Antibody Mutations at a DUF4327 Interface

The starting design is an antibody Fv, modelled with its VH loops against a loop-rich surface of a DUF4327 family protein from Chroococcales, and its VL loops beside that protein's acidic tail.

Target: MTKQVAHPMAKFQRKAASLVESKVIKSSDNIWKLALLYGDEWAYWKQELLDFGFSMNDQVGDIIVVEEWDED

Starting design: VH: QVQLVQSGAEVKKPGASVKVSCKASGYDIGELILHWVRQAPGQRLEWMGDISGERGNTGYNQKFKGRVTITRDTSASTAYMELSSLRSEDTAVYYCARVKIFLLDSWGQGTLVTVSS VL: DIVMTQSPLSLPVTPGEPASISCRSRQSLVSSSGTTLLAWYLQKPGQSPQLLIYKASNRYSGVPDRFSGSGSGTDFTLKISRVEAEDVGVYYCFQYLSTPRTFGGGTKLEIK

Here is the predicted structure of the unmutated complex.
């Protein structure tokens, strides 16, 4: 079977879930707190989140519960 | 969770314009993707257009493009939909709705606009 | 514009019984990536619409598991395994594959 390439946001989502599981950040924390963890990469991920309709005042948990990221 | 509060009901005469507001308390409206949808009495829901992105890019249903203008004021945390050259067929409840993951998941309470002589 | 057609127009149901609502699109709703971009909304009396199902079969957060969606291509079904009094309202299918995004005509679910 041909392996599907995961959407880049799936990697970002898995990282966010890992940070919550390891208690570096809470699922109830606002998304902007992820900026503290990403440095130069944050501008890219922030723009991706905004393009999917998230706001910096949404919760990190809102990212984690997304089942599929793809749209065409 | 975002709360979208819309302006109150309006009564307008044919040929006039109406401007409906949609306020997003506790959120930067420049970060939201907002759509406008209307429902005339006994009719289906009808998508009118949207505004999104930091630059406020808009898209319109071609049926309305000549008459609909969607804007926002980020300092007031408020989006607007203006419909001009009103006709009796424009009598409807107008909704703003937030899109997240491409879906309309948070809706304002609706604004009844009545167009009558 | 992608025309969406629903049936039945009105669906009276006895509480506790199942309900099935059909939606048909005039064009395939499958995206180039193979994802079906069909959603279901419920508008309860006097309320704004609320999202039930997306991608044809995925329940939105907080939606009871008695709601299920199925289908692909052009034919879609929303099922309620056991109708409850709070399920009363108008059900709409919605395509978000192309602009303008379009709704079906609605199916009014009523308690007998």
């Amino acid at each position: 079977m041909t392996k599907q390439v995961a959407h880049p946001m799936a990697k970002f989502q898995r990282k966010a879930a890992s940070l919550v599981e390891s208690k570096v950040i809470k699922s109830s924390d606002n998304i902007w707190k992820l900026a503290l963890l990403y440095g130069d990469e944050w501008a890219y991920w922030k723009q991706e989140l905004l393009d999917f309709g998230f706001s910096m005042n949404d919760q990190v948990g809102d990212i984690i519960v997304v089942e599929e990221w793809d749209e065409d | 969770q975002v709360q979208l509060v819309q302006s109150g009901a309006e009564v307008k005469k044919p040929g006039a314009s109406v401007k409906v507001s949609c306020k997003a308390s506790g959120y930067d409206i420049g970060e939201l993707i907002l759509h406008w949808v209307r429902q005339a009495p006994g009719q289906r829901l009808e998508w009118m257009g949207d505004i999104s992105g930091e630059r406020g890019n808009t898209g319109y249903n071609q049926k309305f493009k000549g008459r609909v203008t969607i804007t926002r004021d980020t300092s007031a945390s408020t989006a607007y939909m203006e419909l001009s050259s009103l006709r009796s067929e424009d009598t409807a409840v107008y909704y703003c709705a937030r899109v997240k993951i491409f879906l309309l998941d948070s809706w304002g309470q609706g604004t009844l606009v009545t167009v009558s002589s | 514009d992608i025309v969406m057609t629903q049936s039945p127009l009105s669906l009276p149901v006895t509480p506790g019984e199942p309900a099935s609502i059909s939606c048909r699109s005039r064009q395939s709703l499958v995206s180039s990536s193979g994802t079906t971009l069909l959603a279901w909304y419920l508008q309860k009396p006097g309320q704004s619409p609320q999202l039930l199902i997306y991608k044809a079969s995925n329940r939105y957060s907080g939606v009871p598991d008695r709601f299920s969606g199925s289908g692909s291509g052009t034919d879609f079904t929303l099922k309620i395994s056991r109708v409850e009094a709070e399920d009363v309202g108008v059900y709409y299918c919605f395509q978000y594959l192309s602009t303008p995004r379009t709704f079906g005509g609605g199916t009014k679910l009523e308690i007998k």

Numbering runs sequentially along each chain. Antibody residues carry VH or VL, and all others are the target's. Every structure and outcome here is computed, with no experimental confirmation. Each round mutates the reference, the best design so far.

Q: Round 1 changes VH glutamate 31 to alanine, VH isoleucine 33 to leucine and VL serine 31 to histidine. The glutamate touches Leu50 and hydrogen-bonds to Ser55 and the Met56 backbone, the isoleucine meets Gly53, and the serine meets Asp72. Does the predicted hold weaken?

A: Yes, greatly, and no reliable pose emerges. Alanine cannot make the glutamate's hydrogen bonds, a plausible cost, though any of the mutations could be responsible.

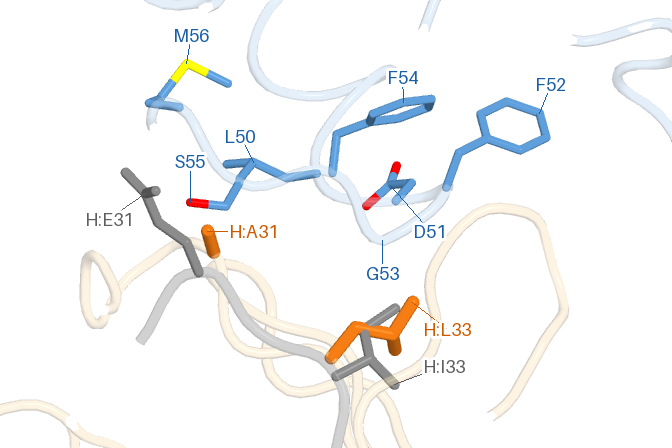
VH glutamate 31 to alanine and isoleucine 33 to leucine near Leu50 through Met56, with old side chains gray, new ones orange and target residues blue. Each close-up shows one of several predicted models, with close polar atoms joined by dashes; a bond that most other predictions lack is treated as absent in the text.

Q: Round 2 changes VH lysine 100 to arginine. The lysine lies against Phe54 and forms a salt bridge with Asp62. What happens to predicted affinity?

A: It falls sharply, and the complex cannot be placed with confidence. The charge is preserved, so arginine's broader tip may be the difficulty.

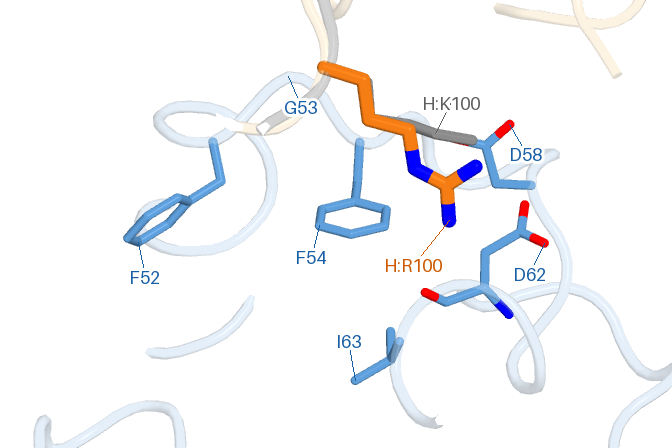
VH lysine 100 to arginine, laid onto the earlier pose, near Phe54, Asp58 and Asp62.

Q: Round 3 changes VH phenylalanine 102 to histidine, VL serine 31 to glycine and VL threonine 35 to asparagine. The phenylalanine touches Phe52 and Glu71, the serine touches Asp72, and the threonine grazes Glu68 and Asp70. Beneficial, detrimental or neutral?

A: Beneficial in the prediction, making this the reference. VH His102 hydrogen-bonds to the Asp70 backbone, and VL Asn35 also bonds to Asp70. VL Gly31 only brushes Asp72, which VL Leu37 now contacts. Hydrogen-bond donors probably suit this acidic tail, though no single mutation can take the credit.

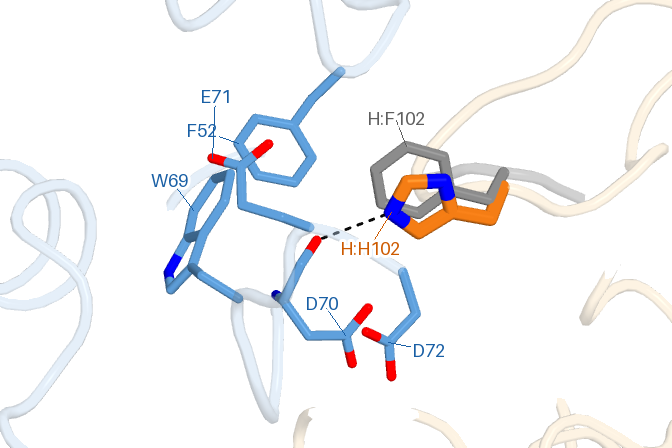
VH phenylalanine 102 to histidine beside Phe52 and Trp69 through Asp72.

Q: Round 4 changes VH isoleucine 101 to leucine and VL serine 98 to glutamate. The isoleucine nestles among Phe52, Phe54, Val66 and Trp69, its backbone bonded to that of Phe52, while the serine has no consistent contact. Would this variant be expected to bind less well?

A: No, better, and both mutations carry forward. VH Leu101 keeps the same partners, and VL Glu98 still has none. Leucine may fit the hydrophobic patch more comfortably, but the contacts do not explain the gain.

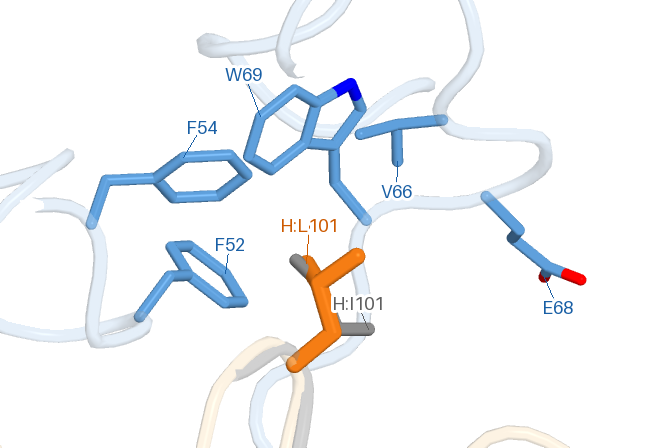
VH isoleucine 101 to leucine among Phe52, Phe54, Val66 and Trp69.

Q: Round 5 changes VH leucine 32 to asparagine and VH arginine 98 to glutamate. The leucine grazes Ser55, while the arginine bonds to the Gly53 backbone and pairs with Asp58. Is the modelled hold reduced?

A: Yes, severely, with no trustworthy pose. A negative charge facing Asp58 would plausibly repel it, although losing the leucine may also matter.

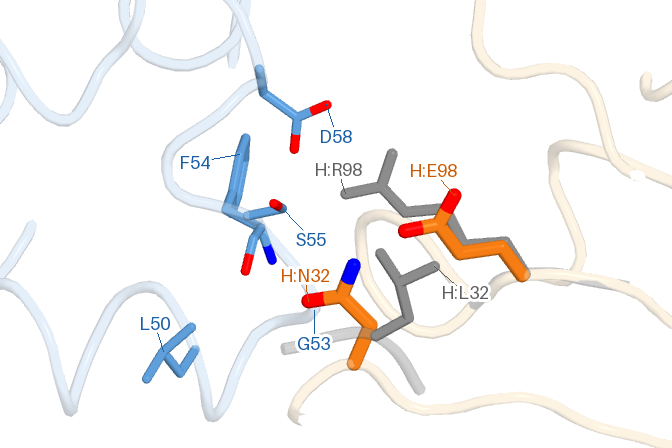
VH arginine 98 to glutamate and leucine 32 to asparagine, laid onto the earlier pose, near Gly53, Ser55 and Asp58.

Q: Round 6 changes VH valine 99 to glutamate. The valine just reaches Phe52 and Gly53. What does this do to computed affinity?

A: It raises it, giving a new reference. VH Glu99 merely skims Gly53, and VH Lys100 loses its contact with that glycine. The contacts leave this gain unexplained; an effect on the loop's own shape is one possibility.

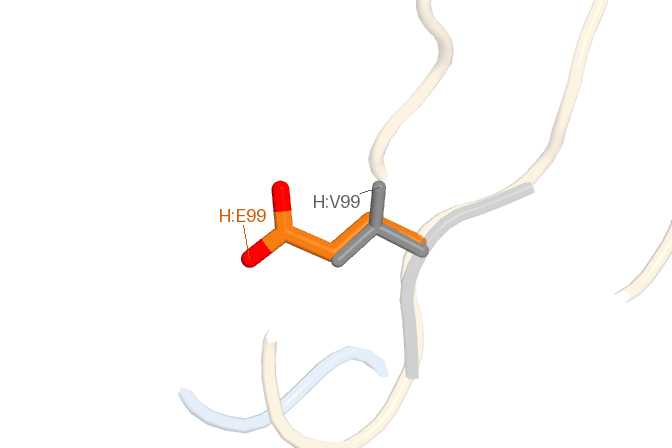
VH valine 99 to glutamate, with no target residue close enough to be drawn.

Q: Round 7 changes VH leucine 32 to tyrosine and VL tyrosine 54 to leucine. The old residues lightly touch Ser55 and Glu67, respectively. Is the predicted effect helpful, harmful or neutral?

A: Very harmful, and the pose becomes uncertain. Such light contacts explain little. The large ring might crowd the VH loop, but the mutations cannot be separated.

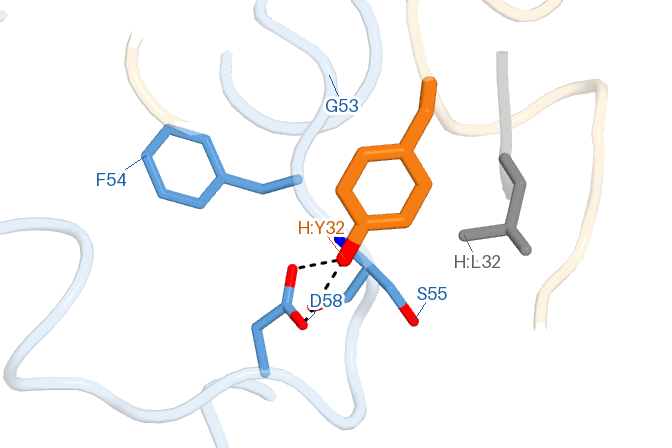
VH leucine 32 to tyrosine near Gly53, Phe54, Ser55 and Asp58.

Q: Round 8 changes VH tyrosine 27 to phenylalanine, VL serine 33 to alanine and VL asparagine 58 to glycine. The tyrosine rests on Ser55 and Asn57 and hydrogen-bonds to Asp58. The serine brushes Asp70, and the asparagine brushes Glu67. Should we expect poorer binding than the reference?

A: Yes, far poorer. VH Phe27 stays in contact but lacks the hydroxyl that bonds to Asp58. VL Ala33 meets Asp70, and VL Gly58 has no steady partner. VL Asn35 also loses a hydrogen bond to Glu68, and VL Lys55 a salt bridge to Asp70. These polar losses may add up.

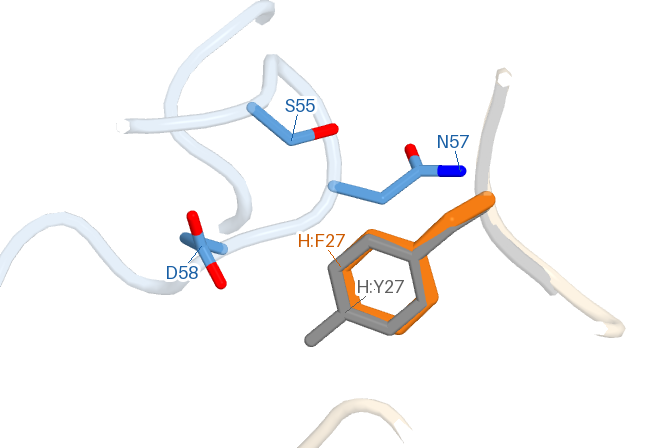
VH tyrosine 27 to phenylalanine beside Ser55, Asn57 and Asp58.

Q: Round 9 changes VL asparagine 35, which hydrogen-bonds to Glu68 and Asp70, to leucine. Does the predicted grip loosen?

A: Yes, by a wide margin. Leucine touches Asp70 but makes neither bond. The side chains are similar in size, so the amide's chemistry is probably what these carboxylates need.

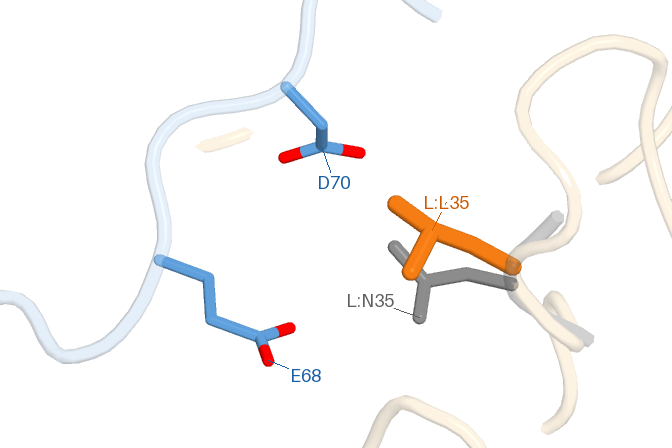
VL asparagine 35 to leucine beside Glu68 and Asp70.

Q: Round 10 changes VH leucine 32, with its glancing contact to Ser55, to glutamine. How does predicted affinity respond?

A: It drops steeply, with no dependable pose. This time the position is tested alone. Asparagine, tyrosine and glutamine all bring polar groups, so perhaps leucine supports the loop through hydrophobic packing within the antibody.

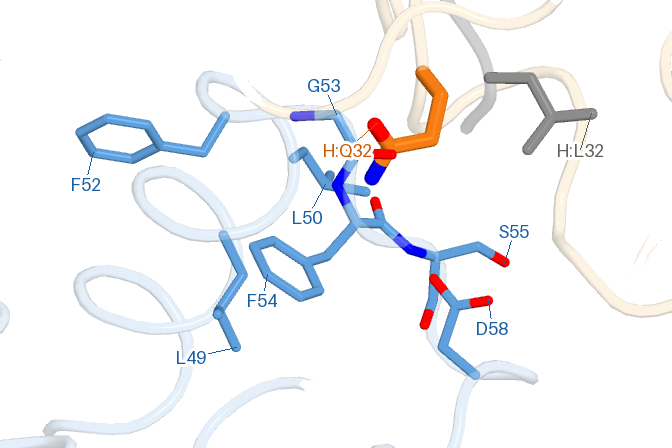
VH leucine 32 to glutamine, laid onto the earlier pose, near Leu50, Gly53 and Ser55.

Q: Round 11 changes VH tyrosine 27 to aspartate, VH isoleucine 33 to glutamine and VL tyrosine 54 to phenylalanine. In order, the old residues engage Ser55, Asn57 and Asp58, meet Gly53, and graze Glu67. Beneficial, detrimental or neutral?

A: Strongly detrimental in the prediction. VH Gln33 bonds to the Leu50 and Asp51 backbones, and VH Glu31 gains a salt bridge to Lys46 but loses its bond to Ser55. VH Asp27 bonds to Ser55 while sitting near the like-charged Asp58. VL Phe54 loses steady contact, and VH His102 leaves Phe52. Repulsion and lost packing may outweigh the new bonds.

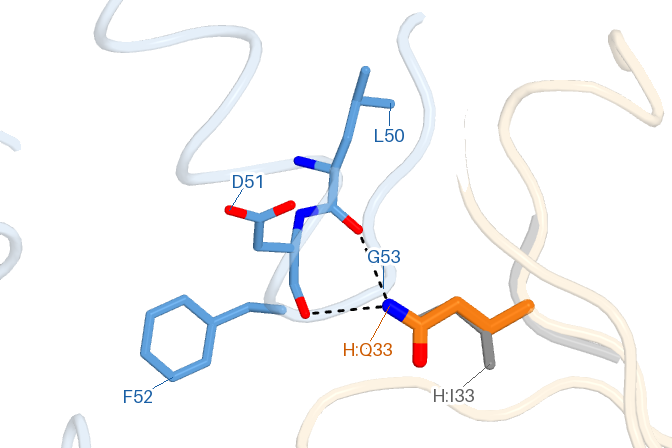
VH isoleucine 33 to glutamine beside Leu50 through Gly53.

Q: Round 12 changes only VH tyrosine 27 to aspartate, replacing the ring that lies on Ser55 and Asn57 and bonds to Asp58. Is weaker binding predicted?

A: Yes, though less drastically than in round 11, suggesting that the other mutations there added harm. VH Asp27 again bonds to Ser55 as VH Glu31 lets go of it. VH Lys100 gains a salt bridge to Asp58, apparently too little to offset the missing ring and the neighbouring negative charges.

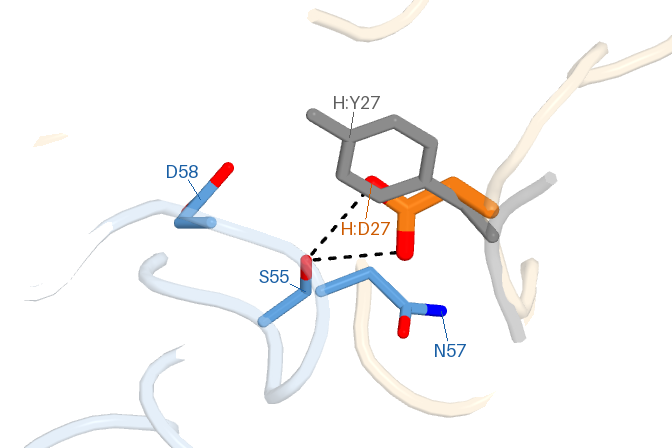
VH tyrosine 27 to aspartate beside Ser55, Asn57 and Asp58.

Q: Round 13 changes VH lysine 100 to arginine and VH leucine 101 to serine. The lysine meets Phe54 and Asp62, and the leucine occupies the hydrophobic patch. Does the computed hold suffer?

A: Yes, heavily. VH Arg100 forms salt bridges with Asp58 and Asp62. VH Ser101 keeps the backbone bond but loses the hydrophobic contacts, and VH His102 leaves Phe52. Vacating the patch is probably costly, but arginine also fared badly alone.

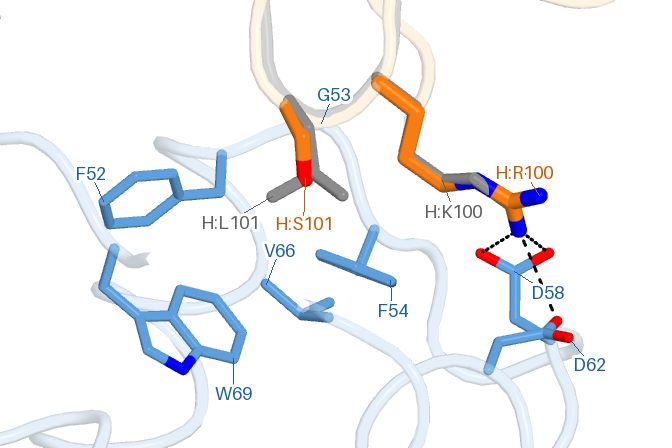
VH lysine 100 to arginine and leucine 101 to serine near Phe52, Phe54, Asp58, Asp62 and Trp69.

Q: Round 14 changes VH tyrosine 27, the hydrogen-bond partner of Asp58, to phenylalanine, and VL serine 33, which skims Asp70, to arginine. Which way does predicted affinity go?

A: Far down. VH Phe27 again touches Asp58 without bonding. VL Arg33 lies against Asp70 and Asp72 but forms no salt bridge. VH His102 and VL Asn35 lose their bonds to Asp70, and the histidine leaves Phe52. The arginine may disturb the tail, and the missing hydroxyl may contribute.

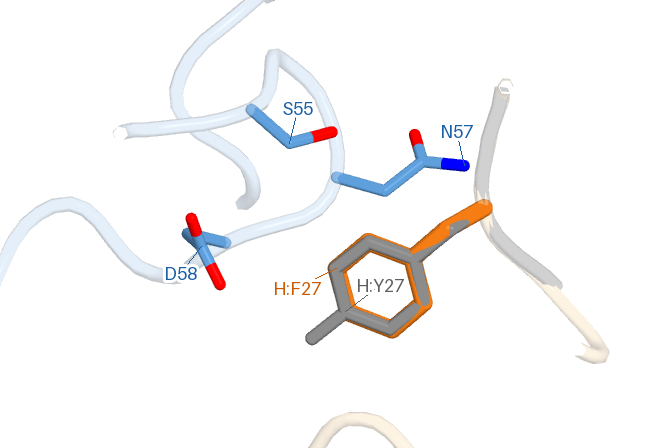
VH tyrosine 27 to phenylalanine near Ser55, Asn57 and Asp58.

Q: Round 15 changes VL serine 33, at the edge of Asp70, to glutamine. Is the predicted effect a gain, a loss or neither?

A: Essentially neither, so the reference stays. VL Gln33 bonds to the Glu71 backbone, while VH His102 leaves Phe52 and VL Asn35 loses its bond to Glu68. The changes seem to cancel.

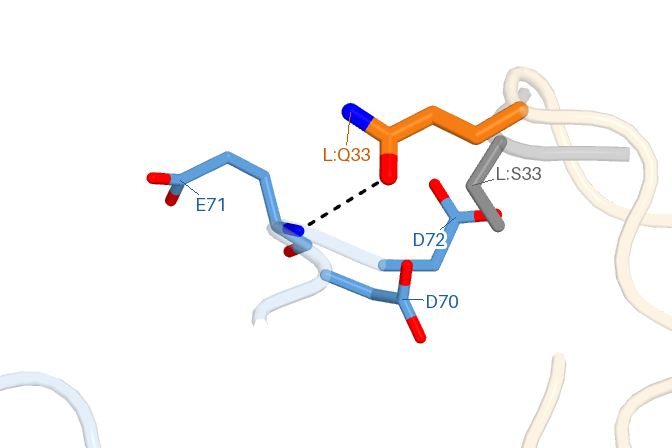
VL serine 33 to glutamine beside Asp70, Glu71 and Asp72.

The best design is the one from round 6, with a confidently modelled interface and far better predicted binding than the start. It carries VH Glu99, Leu101 and His102, and VL Gly31, Asn35 and Glu98.

Final design: VH: QVQLVQSGAEVKKPGASVKVSCKASGYDIGELILHWVRQAPGQRLEWMGDISGERGNTGYNQKFKGRVTITRDTSASTAYMELSSLRSEDTAVYYCAREKLHLLDSWGQGTLVTVSS VL: DIVMTQSPLSLPVTPGEPASISCRSRQSLVGSSGNTLLAWYLQKPGQSPQLLIYKASNRYSGVPDRFSGSGSGTDFTLKISRVEAEDVGVYYCFQYLETPRTFGGGTKLEIK

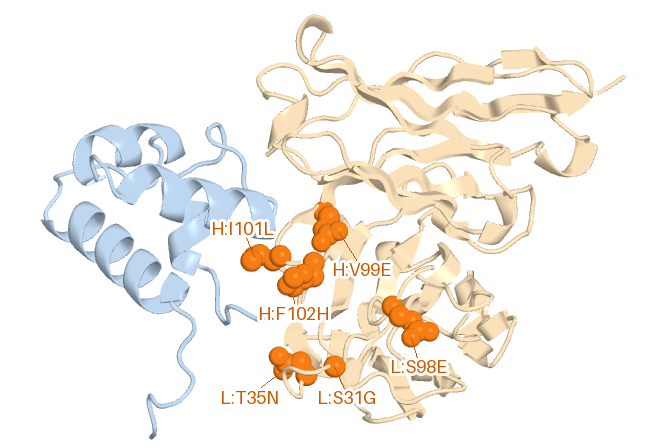
The whole final complex, target pale blue and antibody pale orange, with side chains that differ from the start as orange spheres.

For this target, the predictions favor a hydrophobic anchor surrounded by well-placed polar groups. VH Leu101 covers Phe52, Phe54, Val66 and Trp69. Positive VH Arg98 and Lys100 pair with Asp58 and Asp62, while VH Tyr27 and Glu31 hydrogen-bond along Ser55 to Asp58. At the acidic tail, VH His102 and VL Asn35 supply hydrogen bonds, and VL Lys55 supplies positive charge. VH Leu32 and Glu99 are favored despite scant contact.

The predictions argue against negative charge beside Asp58, a hydrophobic residue at VL 35, polar replacements at VH 32 and arginine at VH 100. They also caution against giving up existing packing for extra polar bonds.